The target was the putative HNH nuclease YajD from Ligilactobacillus salitolerans, and the sequence used may represent just one domain of it.

Target sequence: MIPFDHRYCDVHAPLHKQYQVTSHKQKLVDYKQYNRTQRDDKANSFYRTKQWEQVRNYVVNRDMNMCQVCGNTVTNRKIVDHCIRLEYCRNPLDTANLNTLCYRCHGIKTRMEKRMVEQGKENILQHAKFSWWKKAINEKL

The binder was a 113-residue nanobody (VHH), numbered sequentially along its chain.

Starting sequence: DVQLQASGGGSVQAGGSLRLSCVASQNVNSFNNVGWYRQVPGSQRERVALIVGNFLSYAGSVEGRFTISRDNAKNSIYLQMNNLKPEDSAVYYCRAYRGTIYWGQGTQVTVSS

The two are predicted to dock like this:
């Protein structure tokens, strides 16, 4: 099954935020306590909206609590991931661009996205379909 | 071709305020999203704030202090920055996305301790 129009909405702002925030506020670092406080402070305000919570809950239920990359039932932290990152989206709530991922598969995707930006390959992030991500992430499991 | 002209930077003392403006050469509504990024020398640009559809998105470090807005009649995007801190010092860039990323030339914000 291929999601429709998943290229409209993308980019987890937290990826870019996480990189940048480590530079300046982290001069104050009690790292374990500031990590919790900083992560709450660094949490993208979009992900705290009621509309996001509703859509997130819908997507998790649609996906039957299963990671859409590896197929395993997610018994712990369920992440609803933008296939196309938020910063490339027109509609950040387009469920065709949203998939439930387990922590491990989400982490792999995040690392690949970071590397692609560093290598000047942002064009892939703007257009990659979920089927491409699924194959690419599974190859790294 | 899309041009973005950012302005409003300057020097302020900690606790001060600045308002950044960005004028687009095309209708702001034609972009998938618009926003503000900032960069300290030697680092990658970091996202500060986005307008995506009807939603606002802020970096946690600026939430509650910064407000992004737009004025479609003036083809402008704004960043109101209140309670500025020395760590907010950076070059600020407006950004628009529509299949391609468009950047303004940047405006320097310097917050003295």
């Amino acid at each position: 099954m291929i999601p429709f129009d998943h290229r409209y909405c993308d980019v987890h702002a937290p990826l870019h935020k996480q990189y940048q925030v480590t530079s300046h506020k982290q001069k104050l670092v009690d790292y374990k306590q500031y990590n919790r406080t900083q992560r709450d402070d660094k949490a993208n305000s979009f992900y705290r909206t009621k509309q996001w919570e509703q859509v997130r809950n819908y997507v998790v239920n649609r996906d039957m609590n299963m990671c859409q990359v590896c197929g395993n039932t997610v018994t712990n932290r369920k992440i609803v991931d933008h296939c196309i990152r938020l910063e490339y989206c027109r509609n950040p709530l387009d469920t065709a661009n949203l998939n439930t991922l387990c922590y491990r598969c989400h982490g792999i995707k995040t690392r690949m996205e970071k590397r692609m930006v560093e290598q000047g390959k942002e064009n892939i992030l703007q257009h990659a379909k979920f089927s491409w991500w699924k194959k690419a992430i599974n190859e790294k499991l | 071709d899309v041009q973005l002209q950012a302005s409003g930077g300057g020097s302020v003392q900690a606790g001060g305020s600045l308002r950044l403006s960005c004028v687009a050469s095309q209708n702001v509504n034609s972009f998938n999203n618009v926003g503000w990024y900032r960069q300290v020398p030697g680092s990658q640009r970091e996202r500060v704030a986005l307008i995506v559809g009807n939603f606002l998105s802020y970096a946690g470090s600026v939430e509650g202090r910064f407000t992004i807005s737009r004025d479609n009649a003036k083809n402008s995007i704004y960043l109101q920055m209140n309670n500025l801190k020395p760590e907010d010092s950076a070059v600020y860039y407006c950004r628009a996305y529509r299949g391609t990323i468009y950047w303004g030339q940047g405006t320097q914000v310097t917050v003295s301790s």

The site consisted mainly of two loop segments of the target, Lys42 to Arg48 and Arg85 to Leu93, bordered by helical residues such as Gln51 and Gln126. It mixed aromatic and aliphatic side chains with charged groups and exposed backbone. Binding was never measured, and every structure and outcome here came from prediction. Each variant was built on the baseline, the best design up to that point, beginning with the starting sequence.

## Variant 1: V28I

The predicted effect of V28I on binding was negative. Neither valine nor isoleucine at this CDR1 position made steady contact with the target, yet the pose shifted. The binder's Ser30 lost its backbone hydrogen bond to target Arg90, while its Asn32, Asn33 and Leu50 gained contacts with Arg90 or Leu86. These exchanges did not clearly explain the decline, and the baseline was kept.

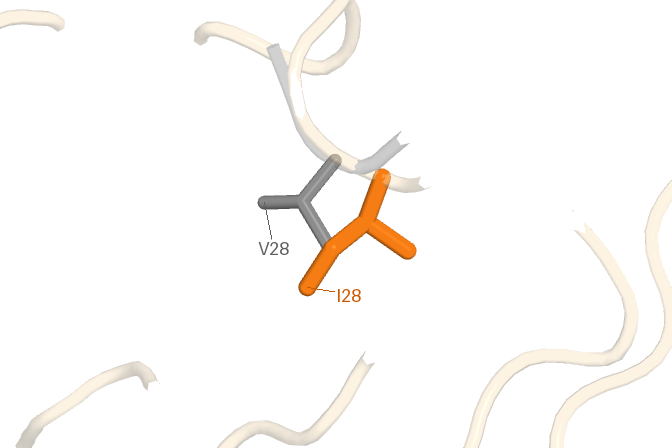
V28I, with no target residue near enough to draw; close-ups show the old side chain in gray, the new one in orange and target residues in blue. In every panel, a dashed line is a polar contact in that particular model; the text goes by what most predictions agree on, which may be fewer bonds.

## Variant 2: N32Y

The modelled affinity of the N32Y variant came out behind the baseline. In CDR1, Asn32 had hydrogen-bonded to the backbone of target Tyr88, and had both bonded to and rested against Arg90. In a shifted pose, the tyrosine lay instead against target Cys70 and Lys134, with a hydrogen bond to the latter. The binder's Ser30, Val52 and Tyr97 also lost contacts, so the new patch apparently did not repay what was given up. The mutation was dropped.

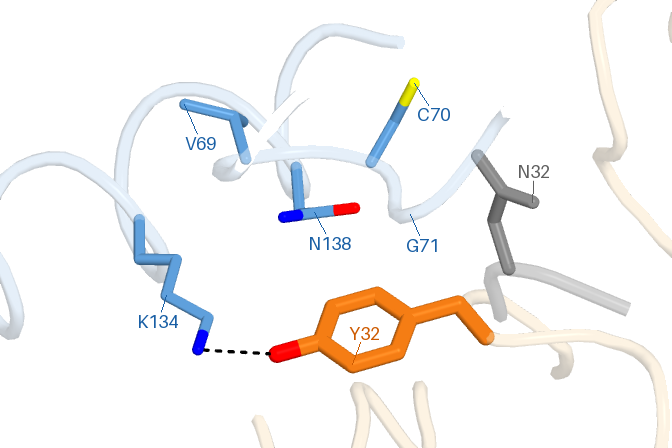
N32Y near target Val69, Cys70, Gly71, Lys134 and Asn138, with the old binder superimposed on the new pose.

## Variant 3: V52E

For V52E, predicted binding was much lower. Val52 in CDR2 had nestled against target Leu86, Cys89 and Pro92, whereas the glutamate variant could not be placed reliably. A carboxylate in that nonpolar patch would probably shed water without finding a compensating partner. Valine stayed.

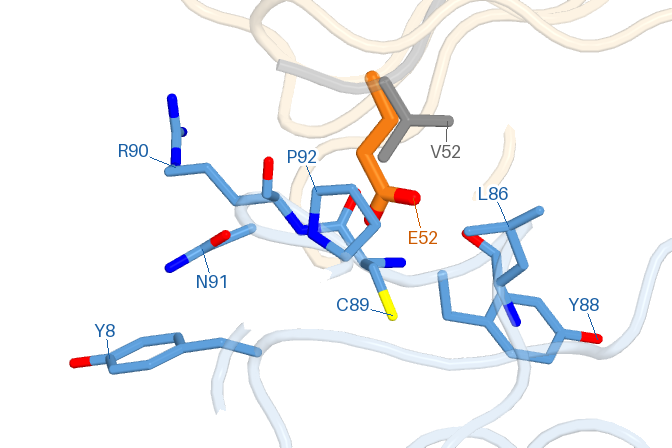
V52E overlaid on the baseline pose, near target Leu86, Tyr88, Cys89, Arg90 and Pro92.

## Variant 4: F55G

Benchmarked against the baseline, F55G ranked far lower for predicted binding. The ring of Phe55, also in CDR2, had touched target Phe46, Gln51, Pro92 and Leu93, bridging the two loop segments. With glycine, no dependable arrangement of the complex emerged. The likely cause was the loss of buried hydrophobic surface, perhaps compounded by a more flexible loop. Phenylalanine was retained.

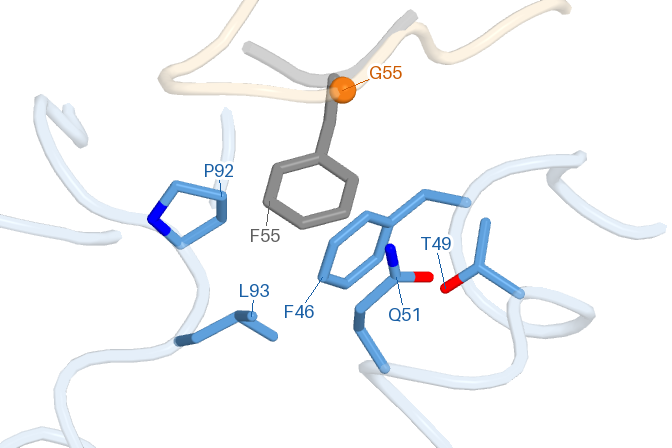
F55G overlaid on the baseline pose, with target Phe46, Thr49, Gln51, Pro92 and Leu93.

## Variant 5: N32Y/G53S

N32Y/G53S had a positive effect on computed binding. Tyr32 gave up the asparagine's hydrogen bonds but lay against target Arg90, a pairing that suits an aromatic ring and a flat, charged guanidinium group. In CDR2, Gly53 had formed a main-chain hydrogen bond with Arg90, while Ser53 only grazed Arg90 and Pro92. The pose shifted and Ser30 lost its bond to Arg90, but the binder's Leu50 reached target Leu86 and its Leu56 paired backbone to backbone with target Phe46.

Since N32Y alone had fared worse, G53S made the difference in this pairing, possibly by changing how CDR2 sat. Serine was never tested alone. This variant became the baseline.

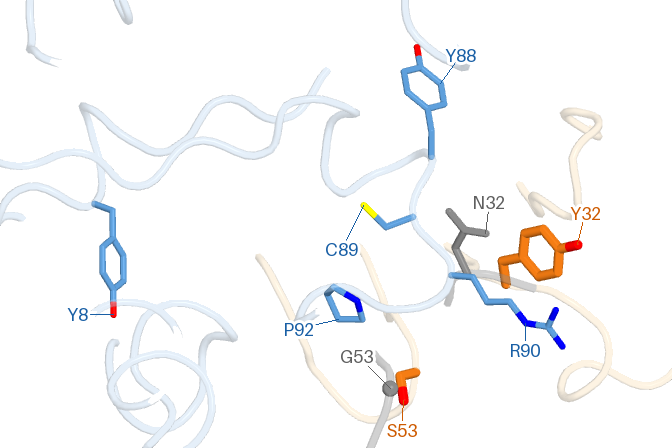
N32Y/G53S beside target Tyr88, Cys89, Arg90 and Pro92.

## Variant 6: L50M/R95K

The predicted affinity of L50M/R95K fell far behind the baseline. Met50 in CDR2 kept leucine's contacts with target Leu86 and Glu87. In CDR3, Arg95 had hydrogen-bonded to the Glu87 backbone, but Lys95 hardly reached that residue. As the pose moved, the binder's Val52 lost target Cys89, although its Leu56, Ser57 and Ile101 gained contacts. Lysine retains the charge but lacks arginine's reach and spread of hydrogen-bond donors, a plausible cause that could not be separated from L50M. Neither mutation was kept.

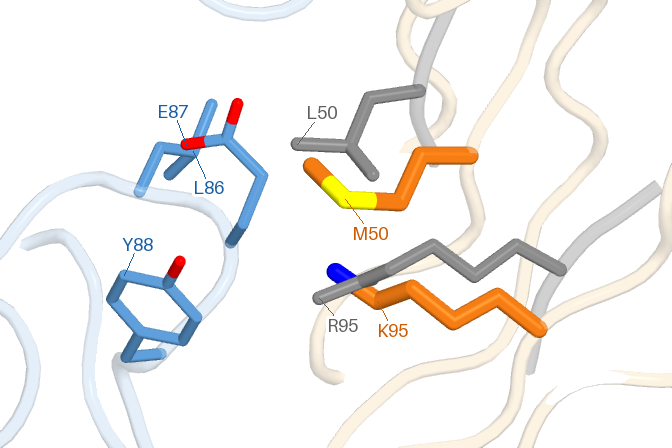
L50M/R95K with target Leu86, Glu87 and Tyr88.

## Variant 7: L50F/F55P

With L50F/F55P, modelled binding was far lower. Leu50 had rested on target Leu86 and Glu87, and Phe55 now touched Thr49 along with its earlier partners. The variant yielded no trustworthy complex. Proline removed the aromatic ring and constrained the CDR2 backbone, while phenylalanine may have crowded position 50. Either could have been responsible, and both were discarded.

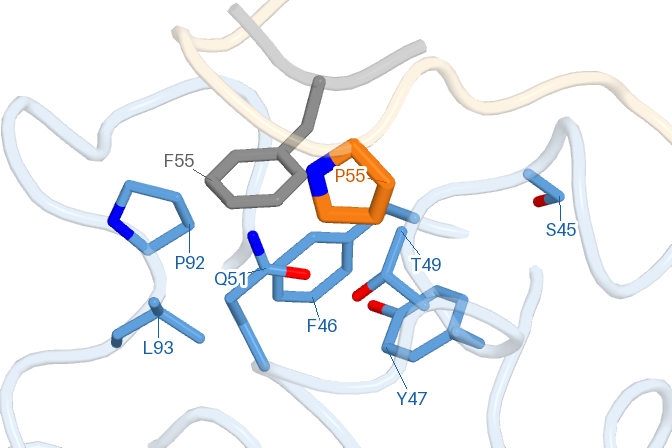
F55P overlaid on the baseline pose, near target Phe46, Thr49, Gln51, Pro92 and Leu93.

## Variant 8: Y32R/L50V

Y32R/L50V ranked well below the baseline for predicted binding, by a large margin, and its placement was uncertain. Arginine replaced the ring that had lain against target Arg90, potentially bringing like charges together. Valine shortened the side chain that had reached target Leu86 and Glu87. Their separate contributions remained unknown, and the baseline stood.

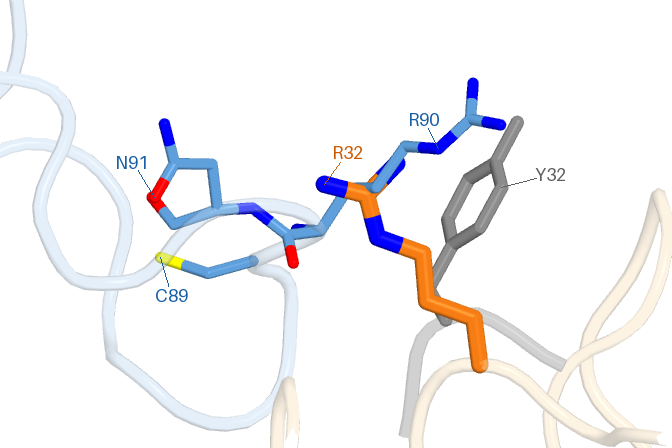
Y32R overlaid on the baseline pose, beside target Cys89, Arg90 and Asn91.

## Variant 9: F55S

The computed effect of F55S was strongly negative. No reliable binding mode replaced the one in which Phe55 lay among target Phe46, Pro92 and Leu93. Serine is less flexible than glycine yet also fared badly, which pointed to the missing ring more than to loop flexibility. The mutation was rejected.

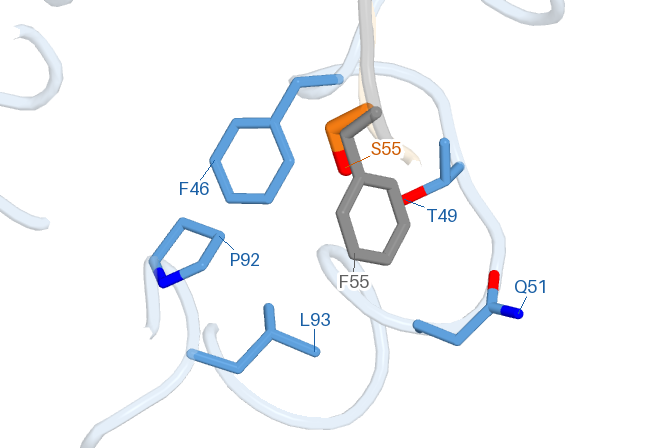
F55S overlaid on the baseline pose, among target Phe46, Thr49, Gln51, Pro92 and Leu93.

## Variant 10: F55N

The expected affinity of F55N came out far behind the baseline, again without a credible pose. Asparagine restored some volume, but its polar amide presumably could not cover target Phe46, Pro92 and Leu93 as the phenyl ring had. Phe55 remained.

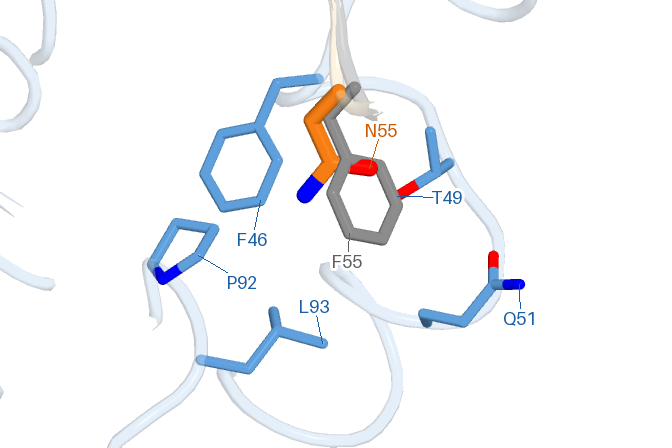
F55N overlaid on the baseline pose, facing target Phe46, Thr49, Gln51, Pro92 and Leu93.

## Variant 11: R95Q/Y97F

For R95Q/Y97F, predicted binding was sharply lower, and the complex could not be modelled with confidence. In CDR3, Arg95 had bonded to the backbone of target Glu87, while Tyr97 had touched Tyr88 and Gln126 and hydrogen-bonded to the latter. Glutamine is shorter than arginine and uncharged, and phenylalanine lacks tyrosine's hydroxyl, so both bonds were at risk. Together with variant 6, this suggested a need for Arg95 without isolating it. Neither mutation was carried forward.

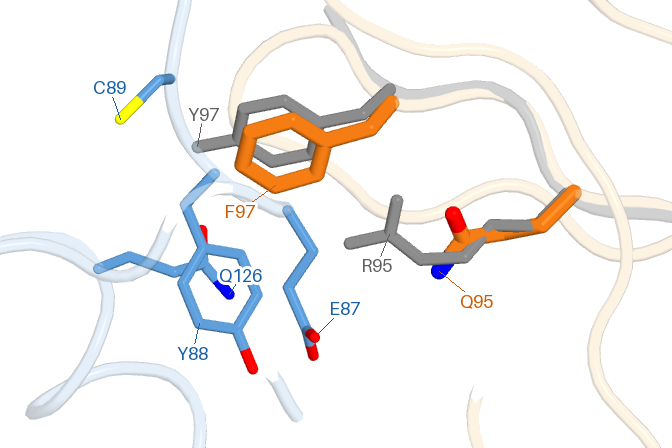
R95Q/Y97F overlaid on the baseline pose, with target Glu87, Tyr88, Cys89 and Gln126.

## Variant 12: L50I

Set against the baseline, L50I ranked about equally for predicted binding. Despite a shift in pose, isoleucine touched target Leu86 and Glu87 as leucine had. Matching size and hydrophobicity seemed sufficient here, even with different branching. With no gain, Leu50 was kept.

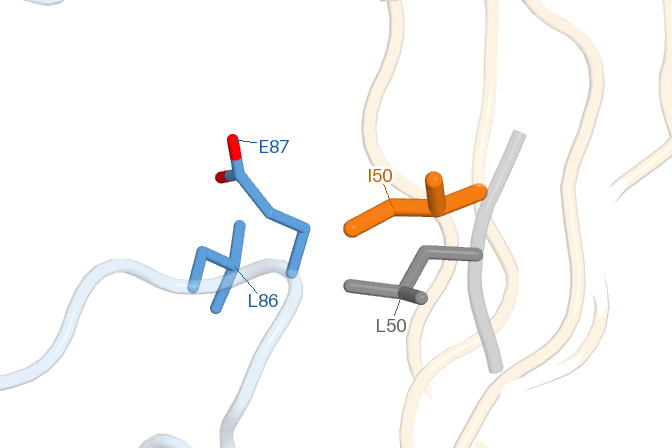
L50I next to target Leu86 and Glu87.

## Variant 13: S57W

The predicted effect of S57W on binding was positive. Ser57 in CDR2 had only brushed target Ser45, Phe46, Tyr47 and Leu86, whereas tryptophan settled against Phe46, Tyr47 and Leu86. The broad indole ring probably covered hydrophobic surface that serine had left exposed.

The pose adjusted, bringing the binder's framework Arg47 against target Glu87. Its Tyr58 gained contact and a backbone hydrogen bond with target Ser45, while its Asn33 lost packing against Glu87. This variant became the baseline.

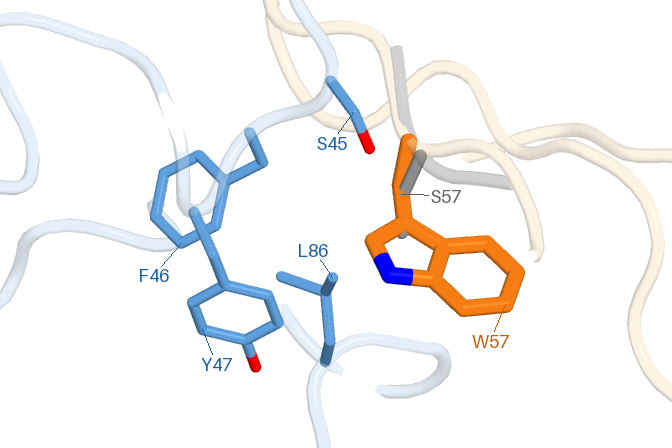
S57W with target Ser45, Phe46, Tyr47 and Leu86.

## Variant 14: V28I/Y97M

The modelled affinity of V28I/Y97M came out ahead of the baseline. Position 28 still made no steady target contact. Met97 preserved tyrosine's contact with target Tyr88 but gave up Gln126, including the hydrogen bond. In CDR1, Tyr32 gained target Cys89, and Asn33 regained its packing against Glu87 and bonded to the Leu86 backbone. The binder's framework Gln44 lost contact with target Glu118.

A flexible methionine may have let CDR1 sit closer. However, V28I had been tested alone only in the starting design, so neither mutation could take sole credit. Both entered the baseline.

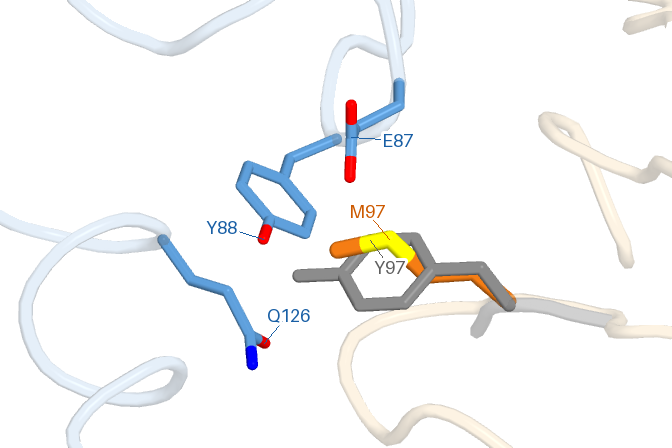
Y97M beside target Glu87, Tyr88 and Gln126.

## Variant 15: W57S

For W57S, computed binding was lower. In place of tryptophan's packing against target Phe46, Tyr47 and Leu86, serine merely skimmed Ser45, Phe46 and Leu86. In the shifted pose, the binder's Asn33 lost packing against Glu87 and its Leu56 lost Ala43, while its Gln44 regained Glu118. The reversal supported the value of the indole in a second background, and Trp57 stayed.

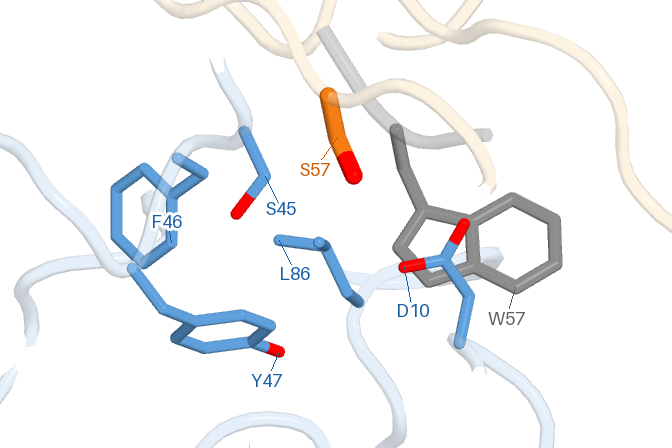
W57S near target Asp10, Ser45, Phe46, Tyr47 and Leu86.

## The resulting design

The best design was variant 14, carrying V28I/N32Y/G53S/S57W/Y97M. It ranked far above the start for predicted binding, and its interface was modelled with confidence.

Final sequence: DVQLQASGGGSVQAGGSLRLSCVASQNINSFYNVGWYRQVPGSQRERVALIVSNFLWYAGSVEGRFTISRDNAKNSIYLQMNNLKPEDSAVYYCRAMRGTIYWGQGTQVTVSS

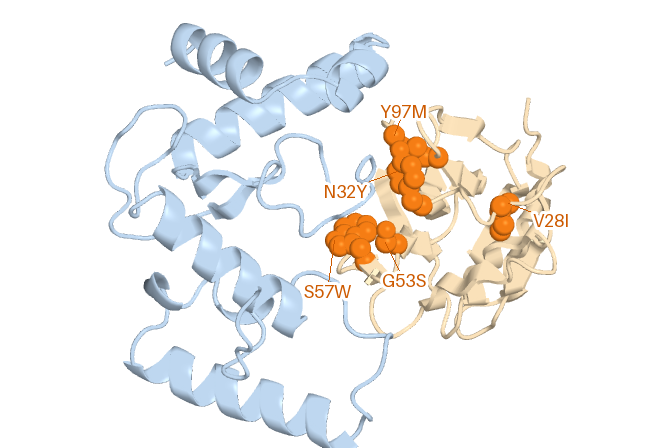
The whole final complex, with the target in pale blue, the binder in pale orange and side chains that differ from the start as orange spheres.

## What the target wanted

Above all, the predictions favored a hydrophobic CDR2 spanning both target loops. That meant Phe55 against target Phe46, Pro92 and Leu93, Trp57 against Phe46, Tyr47 and Leu86, and nonpolar Val52 against Leu86, Cys89 and Pro92. Position 50 accepted leucine or isoleucine.

Around that core, the favored design bonded to exposed target backbone: the binder's Asn33 to Leu86, Glu87 and Cys89, its Ser53 to Arg90, its Arg95 to Glu87, and its Leu56 to Phe46. Framework Arg47 and Glu63 formed salt bridges with target Glu87 and Arg48, respectively, though neither was varied. Tyr32 helped only in company with Ser53, and Met97 showed that contact with target Tyr88 could suffice without a hydrogen bond to Gln126.

The predictions argued against small or polar residues at binder position 55, a negative charge at 52 and a return to serine at 57. Replacing Arg95, placing proline at 55 or putting arginine at 32 also looked risky, although that evidence came only from paired mutations.